The target is an FeS cluster biogenesis domain-containing protein.

Target sequence: MKYLIDAIMDIAKENPDGFTIELSTLLKVEKGFSIAYKETQNCFGVDGLEIVIEHAKRHGNVVGGWLNEDNNLFYFDSVKILEDEREAIRLGIENEQIAIFDLTNLRLIKL

Starting antibody Fv, with VH and VL each numbered sequentially: VH: QITLKESGPTLVKPTQTLTLTCTVSGFSYEYYTDNWIRQPPGKALEWLGVINWMDNKLYNAAFMSRLTITKDNSKNQVVLTMNNMDPVDTATYYCARIEYDELLKKKGYWGQGTLVTVSS VL: DIQMTQSPSSLSASVGDRVTITCKASQDIQKKLAWYQQKPGKAPKLLIYDASNRETGVPDRFSGSGYGTDFTFTISSLQPEDIATYFCQQSFKGRSTFGQGTKLEIK

In silico complex, binder last:
């Protein structure tokens, strides 16, 4: 846990605009649709990242992060990566998300 | 080990702004949260807000319109500013740090507290 | 806001007794609950974090359990030096709420 938290905090510092990484490799996920799980909404800091990592290990094994400039909080998310846009939209709605992210085309899809 | 000490005025008039400083001494781990908490005489503890090592901040919704927490890392200080004080704000004010050691075990430290009286 | 309901508000027990204090959260906070001891005129002291983990140097007679909404703090054999007020604190997703406290006295 300690090494993973340190590594992800370093990635967050270097990527204030956001990141999406696979936990087993810490490599960037560059394709597909990223859908956040509702259970990890509003997670930040060490305690928040711990919640996100534990959730991700049991689900999609992918973690995202982003800086909300309105409140200056760096949020972490457990995410699912899907290749199919229609299934991604459905999962996004199921998880009560305002939007999902298209990693392939670098665009936000509002729901 | 670290120690925390609150300092600032002990008497404030209604409508004035309270500024309290928490000075942190000793060795500190990289990851931590600094909290401000108060305890009115004979009442429960009330959480006011938090700031972490990355300047991430959250405030109690009941106070967020008049509350600001800042850090001065050059002086190892955490500062609480609370506008428009009222007699109901009379309380002992604490700063508290939760830090994570090299194994991510939590360590909790509280200052001794400072009584702030709001009276005309 | 996540509200914490702590029971009982006061408790009287004899040395050697098993003491149990409970906290209930108004919503799921997973394991993000801490237990504190506060003696008169002193700052609070962290005893238990993340529901069940003792801080370094805390005696084995202090324990905690729970997950989600229902949490229990136990002193397995009460000692004279355990006279204090005990309270829980949730810190789920950064915001914090305290229970109202339990004043523990020796009979």
């Amino acid at each position: 846990m300690k090494y993973l938290i340190d590594a992800i905090m370093d990635i967050a510092k270097e990527n204030p605009d956001g990141f999406t990484i696979e936990l087993s490799t810490l490599l960037k996920v560059e394709k597909g649709f990223s859908i956040a799980y509702k259970e990890t909404q509003n997670c930040f800091g060490v305690d928040g990242l711990e919640i996100v990592i534990e959730h991700a290990k049991r689900h999609g094994n992918v973690v995202g992060g982003w800086l909300n400039e309105d409140n200056n909080l760096f949020y972490f998310d457990s995410v699912k990566i899907l290749e199919d846009e229609r299934e991604a939209i459905r999962l996004g709605i199921e998880n009560e998300q305002i939007a999902i992210f298209d990693l392939t085309n670098l665009r936000l899809i509002k729901l | 080990q670290i120690t925390l000490k609150e300092s600032g005025p002990t008497l404030v008039k209604p409508t004035q702004t309270l500024t309290l400083t928490c000075t942190v001494s000793g060795f500190s781990y990289e990851y931590y949260t600094d909290n401000w908490i108060r305890q009115p005489p004979g009442k429960a503890l009330e959480w006011l807000g938090v700031i972490n090592w990355m300047d991430n901040k959250l405030y109690n919704a009941a106070f967020m319109s008049r509350l600001t927490i800042t850090k001065d890392n050059s002086k190892n200080q955490v500062v609480l500013t609370m506008n428009n004080m009222d007699p109901v704000d009379t309380a002992t004010y604490y700063c508290a740090r939760i830090e994570y050691d090299e194994l991510l075990k939590k360590k909790g430290y509280w200052g001794q507290g400072t009584l702030v009286t709001v009276s005309s | 806001d996540i509200q914490m309901t702590q029971s009982p508000s006061s408790l009287s027990a004899s040395v050697g007794d098993r003491v149990t204090i409970t906290c209930k959260a108004s919503q799921d906070i997973q394991k993000k609950l801490a237990w504190y001891q506060q003696k008169p005129g002193k700052a609070p002291k962290l005893l238990i974090y993340d529901a069940s983990n003792r801080e370094t140097g805390v005696p084995d007679r202090f324990s905690g359990s729970g997950y989600g909404t229902d949490f229990t703090f136990t002193i397995s054999s009460l000692q004279p030096e355990d006279i204090a007020t005990y309270f829980c604190q949730q810190s789920f997703k950064g915001r914090s709420t305290f229970g109202q406290g339990t004043k523990l006295e020796i009979k």

All structures and binding effects here are computed rather than measured, and may be mistaken.

## Mutant 1: VH Tyr100Thr

VH Tyr100Thr, in CDR-H3, gives a large predicted loss. The tyrosine lies against target Val46 and hydrogen-bonds to Asp47 on the same helix, whereas the mutant cannot be placed reliably on the target. Threonine also has a hydroxyl, but is probably too short to bridge the gap or cover the valine. The starting design remains the parent sequence.

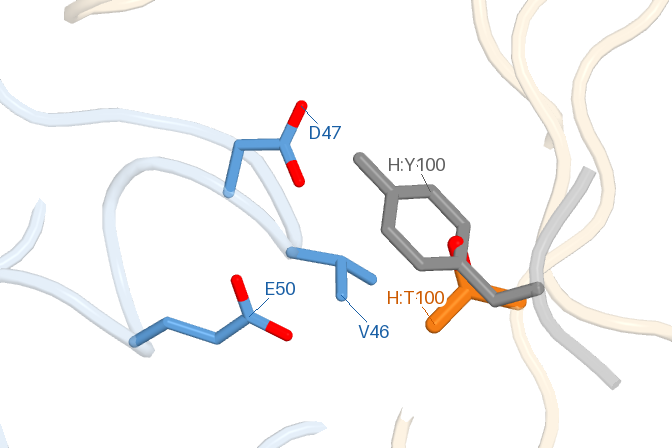
VH Tyr100Thr, with the old side chain in gray, the new one in orange, and target Val46, Asp47 and Glu50 in blue. Dashes in these pictures mark polar contacts in a single prediction; some don't hold up in repeat predictions, and the text doesn't count them.

## Mutant 2: VH Asn56Ser and Tyr100Trp

Combining VH Asn56Ser with VH Tyr100Trp ranks far worse than the parent sequence. In CDR-H2, Asn56 rests on target Phe44 and Leu73 and hydrogen-bonds to the backbone of target Asn72. The mutant has no dependable bound structure. Serine may be too short, or tryptophan unable to reproduce the tyrosine's bond to target Asp47, but the effects cannot be separated.

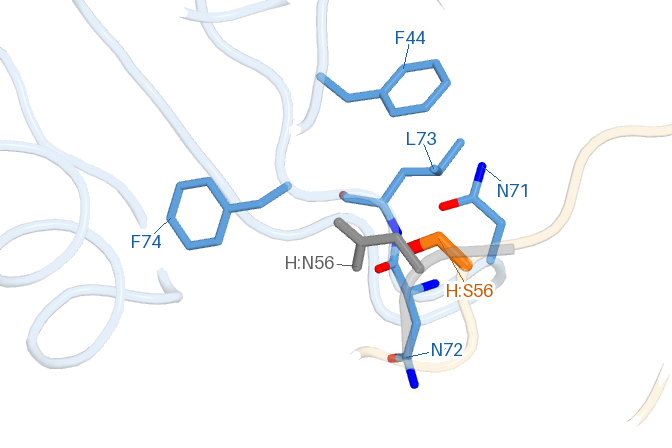
VH Asn56Ser beside target Phe44, Asn72, Leu73 and Phe74.

## Mutant 3: VH Asp55Thr and VL Lys93Arg

The pair VH Asp55Thr and VL Lys93Arg is far inferior by the score. Asp55 of CDR-H2 has no steady target contact. Lys93 of CDR-L3 lies along target loop residues Gln41, Asn42 and Cys43, hydrogen-bonding to the backbone of Glu39 and Gln41. This makes the lysine substitution the likelier cause, although the mutant complex is too uncertain to confirm it.

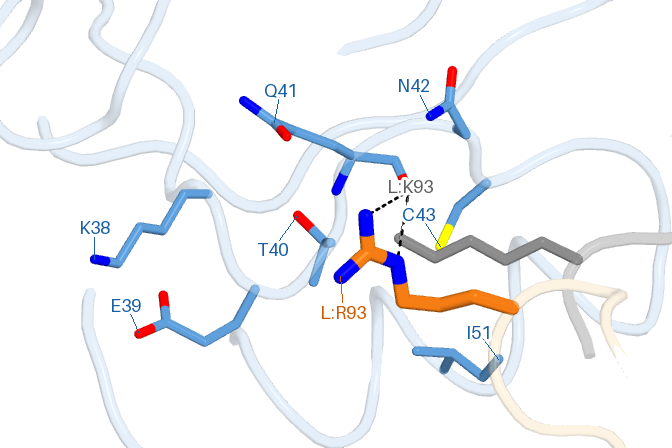
VL Lys93Arg with target residues Lys38 to Cys43 and Ile51.

## Mutant 4: VH Trp53Ile and VL Lys93Leu

VH Trp53Ile together with VL Lys93Leu brings a large predicted loss. Trp53 of CDR-H2 covers target Met9, Gly45 and Val46, and isoleucine offers less surface for that patch. At VL 93, a leucine side chain cannot donate hydrogen bonds to the target backbone. Either change could explain why no convincing bound orientation emerges.

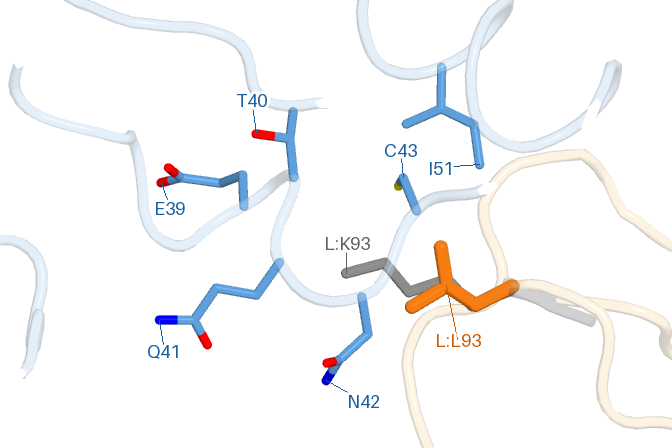
VL Lys93Leu, laid onto the parent's pose, with target Glu39 to Cys43 and Ile51.

## Mutant 5: VH Tyr100Phe and Asp101Asn

With VH Tyr100Phe and VH Asp101Asn in CDR-H3, the design ranks far worse. Phenylalanine keeps the ring that meets target Val46 but lacks the hydroxyl that bonds to target Asp47, and the mutant's placement is uncertain. The missing hydroxyl is a plausible cause. However, although VH Asp101 makes no consistent target contact, removing its charge could alter the loop.

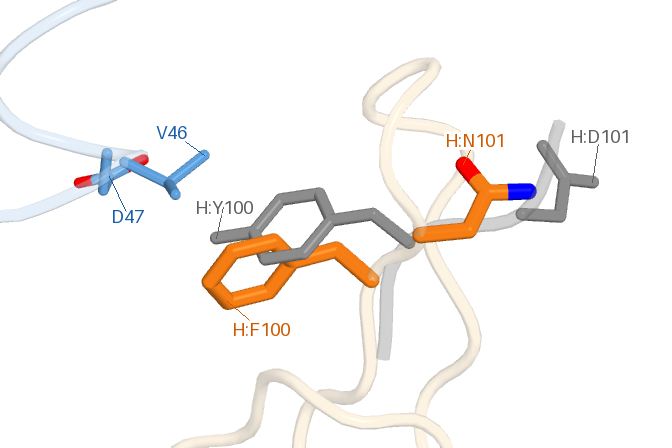
VH Tyr100Phe and Asp101Asn with target Val46 and Asp47.

## Mutant 6: VH Trp53Phe

VH Trp53Phe yields a predicted gain. Phenylalanine retains the packing on target Met9 and Val46 while giving up Gly45, and VH Tyr31 gains a contact with target Ile5. The smaller aromatic ring may let the neighboring loops settle more comfortably on this hydrophobic surface. This mutant becomes the parent sequence.

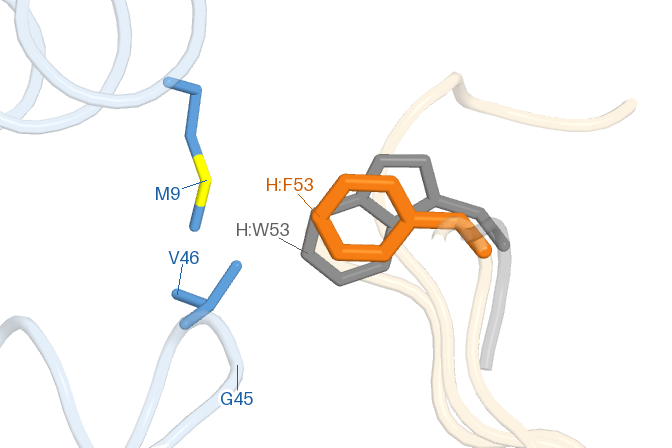
VH Trp53Phe beside target Met9, Gly45 and Val46.

## Mutant 7: VH Glu30Phe and Tyr100Val

VH Glu30Phe plus VH Tyr100Val is far inferior to the new parent sequence by the score. Glu30 of CDR-H1 forms a salt bridge with target Lys13, which phenylalanine cannot do. Valine has neither the tyrosine's ring for target Val46 nor its hydroxyl for Asp47. No trustworthy complex is predicted, and both substitutions may contribute.

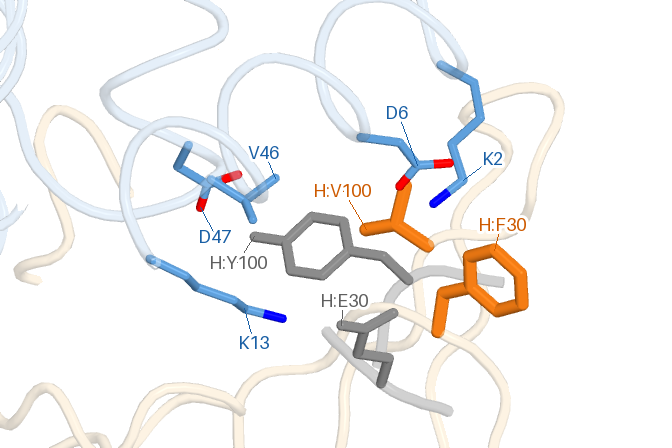
VH Glu30Phe and Tyr100Val with target Lys2, Asp6, Lys13, Val46 and Asp47.

## Mutant 8: VH Lys57Asn

The CDR-H2 substitution VH Lys57Asn ranks better. It removes a positive charge at the edge of the interface, but both side chains only graze target Leu73, so the contacts do not explain the gain. VH Asn57 joins Phe53 in the parent sequence.

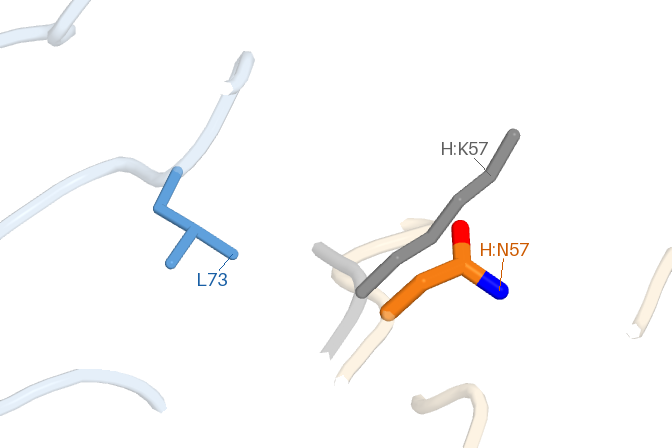
VH Lys57Asn near target Leu73.

## Mutant 9: VH Glu102Lys

Reversing a CDR-H3 charge with VH Glu102Lys causes a large predicted loss. The glutamate makes only marginal contact with target Lys2, yet the mutant finds no well-defined place on the target. Charges act beyond touching distance, so a likely reason is that attraction to Lys2 becomes repulsion.

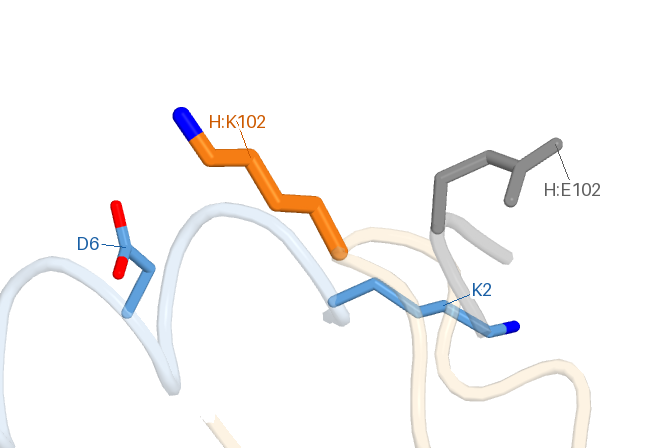
VH Glu102Lys with target Lys2 and Asp6.

## Mutant 10: VL Lys93Arg

On its own, VL Lys93Arg ranks far worse. Arginine keeps the hydrogen bond to the backbone of target Gln41 but loses that to Glu39, and its packing moves from target Gln41 and Cys43 to Asn42. A new contact between VH Leu58 and target Leu73 does not compensate. Positive charge alone appears insufficient: lysine's compact amino group probably fits this loop better than a broad, flat guanidinium.

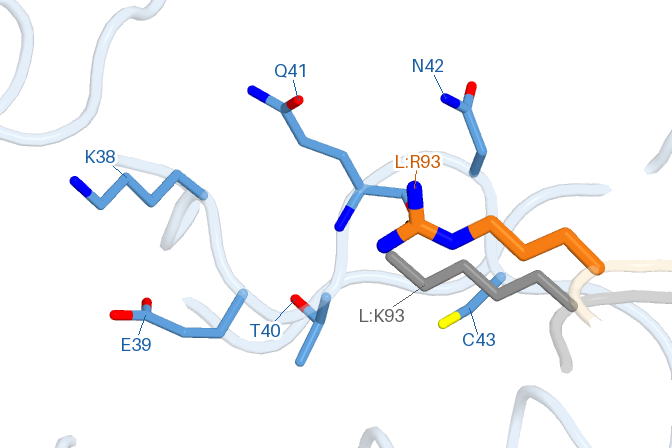
VL Lys93Arg alongside target residues Lys38 to Cys43.

## Mutant 11: VL Lys93Gly

VL Lys93Gly is inferior by the score. The hydrogen bonds to target Glu39 and Gln41 disappear, and glycine merely brushes target Asn42, Phe44 and Leu73. VH Leu58 again picks up target Leu73. The loss is smaller than with arginine, suggesting that an ill-fitting side chain can cost more here than an absent one.

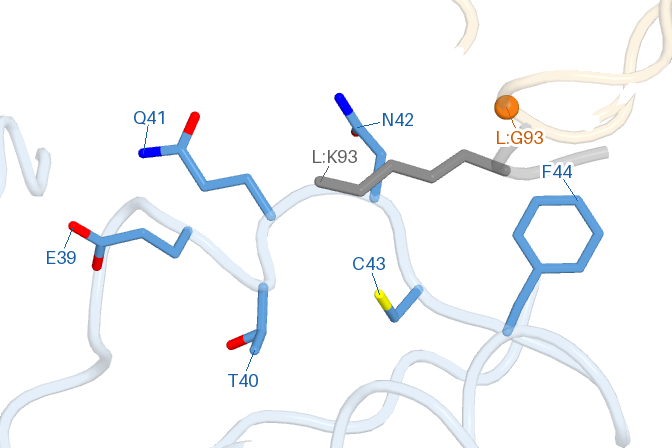
VL Lys93Gly with target residues Glu39 to Phe44.

## Mutant 12: VH Leu58Phe and Leu104Glu

VH Leu58Phe and VH Leu104Glu together produce a large predicted loss. Leu58 of CDR-H2 sits against target Phe44, while Leu104 of CDR-H3 covers target Met1, Lys2 and Ile5. The mutant's binding mode is unresolved. Glutamate may be poorly tolerated against methionine and isoleucine despite the nearby lysine, and the added ring may crowd Phe44, but neither is tested alone.

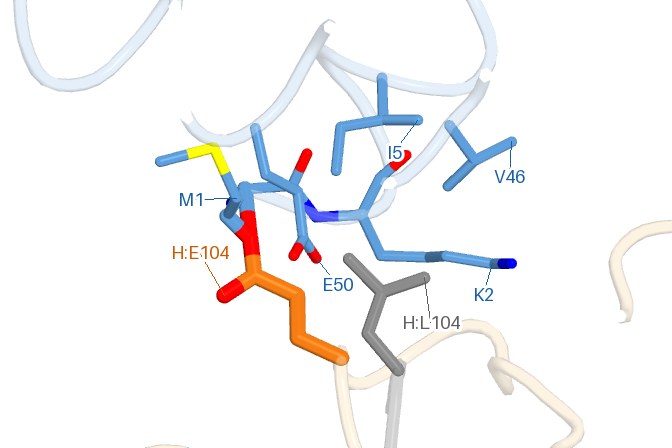
VH Leu104Glu with target Met1, Lys2, Ile5, Val46 and Glu50.

## Mutant 13: VH Phe53Gln

VH Phe53Gln ranks far worse than the parent sequence. Where the ring presses against target Met9 and Val46, glutamine scarcely reaches Met9. VL Lys93 gains a contact with target Thr40, without offsetting the loss. A flexible polar amide seems a poor replacement for an aromatic face on this nonpolar patch.

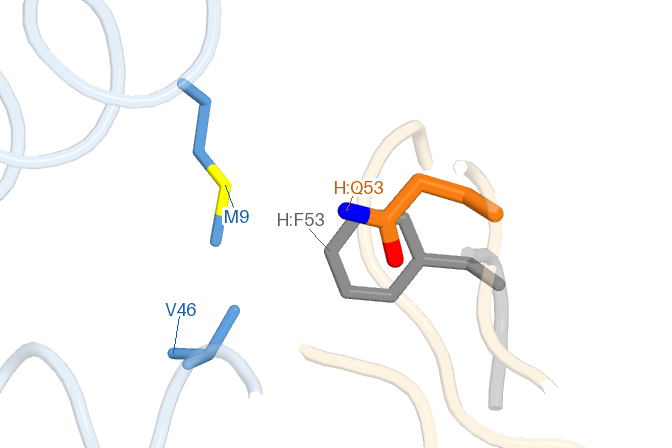
VH Phe53Gln beside target Met9 and Val46.

## Mutant 14: VH Asn52Asp and VL Lys32Phe

VH Asn52Asp combined with VL Lys32Phe is far superior by the score. In CDR-L1, Lys32 packs against target Asp47 and Ile51 and forms salt bridges with target Asp47 and Glu50. Phenylalanine keeps the packing without the bridges, while VL Lys31 regains a salt bridge to Glu50 seen in the starting design. In CDR-H2, residue 52 only skims target Phe44 and Gly45, before and after.

A rigid ring may cover the target helix better while its neighbor supplies the charge pairing, but the gain cannot be assigned to either substitution alone. Both enter the parent sequence.

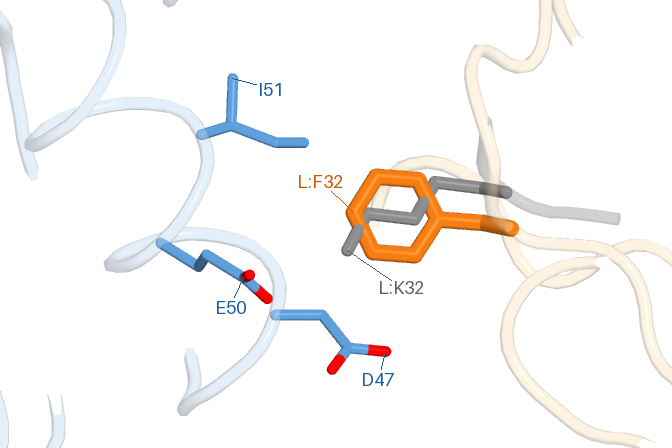
VL Lys32Phe with target Asp47, Glu50 and Ile51.

## Mutant 15: VL Ser91Lys

In CDR-L3, VL Ser91Lys leads to a large predicted loss. Serine lightly touches target Asp47, but lysine, rather than pairing with that acid, only grazes target Asn42, and the antibody shifts. VH Tyr31 loses its hydrogen bond to target Asp6, VH Phe53 leaves target Val46, and VH Met54 leaves target Met9. New packing of VH Tyr29 on target Lys2, and of VH Tyr31 on target Asp6 and Lys13, does not make up the difference. The original orientation probably lacks room for lysine.

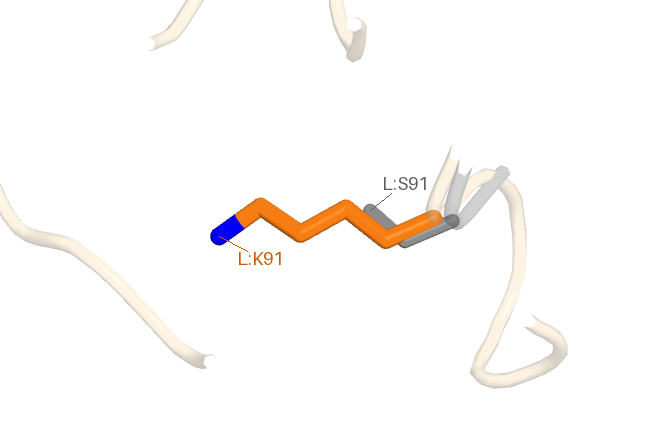
VL Ser91Lys, with the parent laid onto the new pose and no target residue near enough to draw.

## Mutant 16: VH Asp55Ser

VH Asp55Ser ranks about level with the parent sequence. Either side chain has only glancing contact with target Asn72, consistent with a peripheral position. The backbone of VH Glu102 gains a hydrogen bond to target Lys2 without a clear benefit, and the substitution is not carried forward.

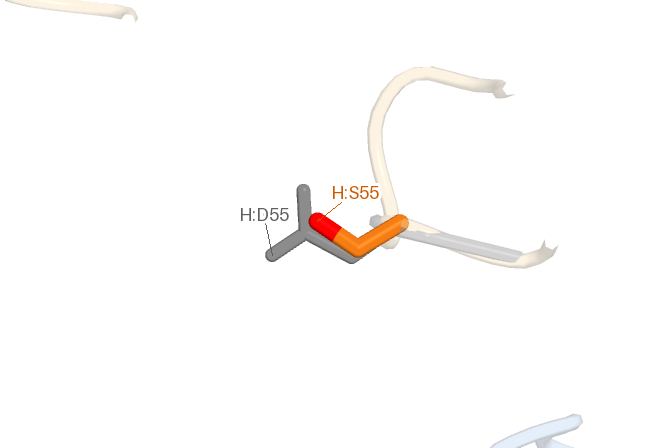
A close-up of VH Asp55Ser, with no target residue lying close enough to be shown.

## The resulting design

Mutant 14 is the best overall and ranks far better than the start, with a confidently predicted interface. It carries VH Asn52Asp, Trp53Phe and Lys57Asn, together with VL Lys32Phe.

Final sequence: VH: QITLKESGPTLVKPTQTLTLTCTVSGFSYEYYTDNWIRQPPGKALEWLGVIDFMDNNLYNAAFMSRLTITKDNSKNQVVLTMNNMDPVDTATYYCARIEYDELLKKKGYWGQGTLVTVSS VL: DIQMTQSPSSLSASVGDRVTITCKASQDIQKFLAWYQQKPGKAPKLLIYDASNRETGVPDRFSGSGYGTDFTFTISSLQPEDIATYFCQQSFKGRSTFGQGTKLEIK

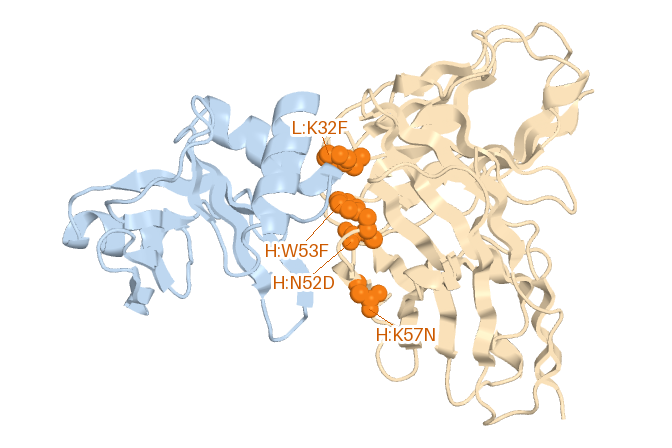
The whole final complex, with the target in pale blue, the antibody in pale orange, and side chains that differ from the start as orange spheres.

## What the target wants from a binder

The predictions favor aromatic and other hydrophobic side chains over the target's helices. Target Met9 and Val46 are covered by VH Tyr31 and by VH 53, where phenylalanine outranks tryptophan and, by a wide margin, glutamine. Tyrosine is preferred at VH 100, offering a ring to target Val46 and a hydroxyl to Asp47, although only threonine is tested there in isolation. VL Phe32 and Phe92 meet target Ile51, with Phe32 assessed only alongside VH Asp52. VH Met54, Asn56 and Leu58 extend the packing across target Phe44, Leu73, Phe74 and Phe76, and VH Leu104 covers the target's N-terminus.

Around this packing, the favored design places complementary polar groups. VH Glu30 pairs with target Lys13, VH Lys106 with target Asp47, and VL Lys31 with target Glu50. At VL 93, the predictions call specifically for lysine to reach the backbone of target Glu39 and Gln41.

To preserve predicted binding, avoid trading hydrophobic packing for a polar side chain, putting a positive charge at VH 102 near target Lys2, or replacing the small VL Ser91 with lysine. Even a conservative exchange, such as lysine to arginine at VL 93, can carry a large predicted cost.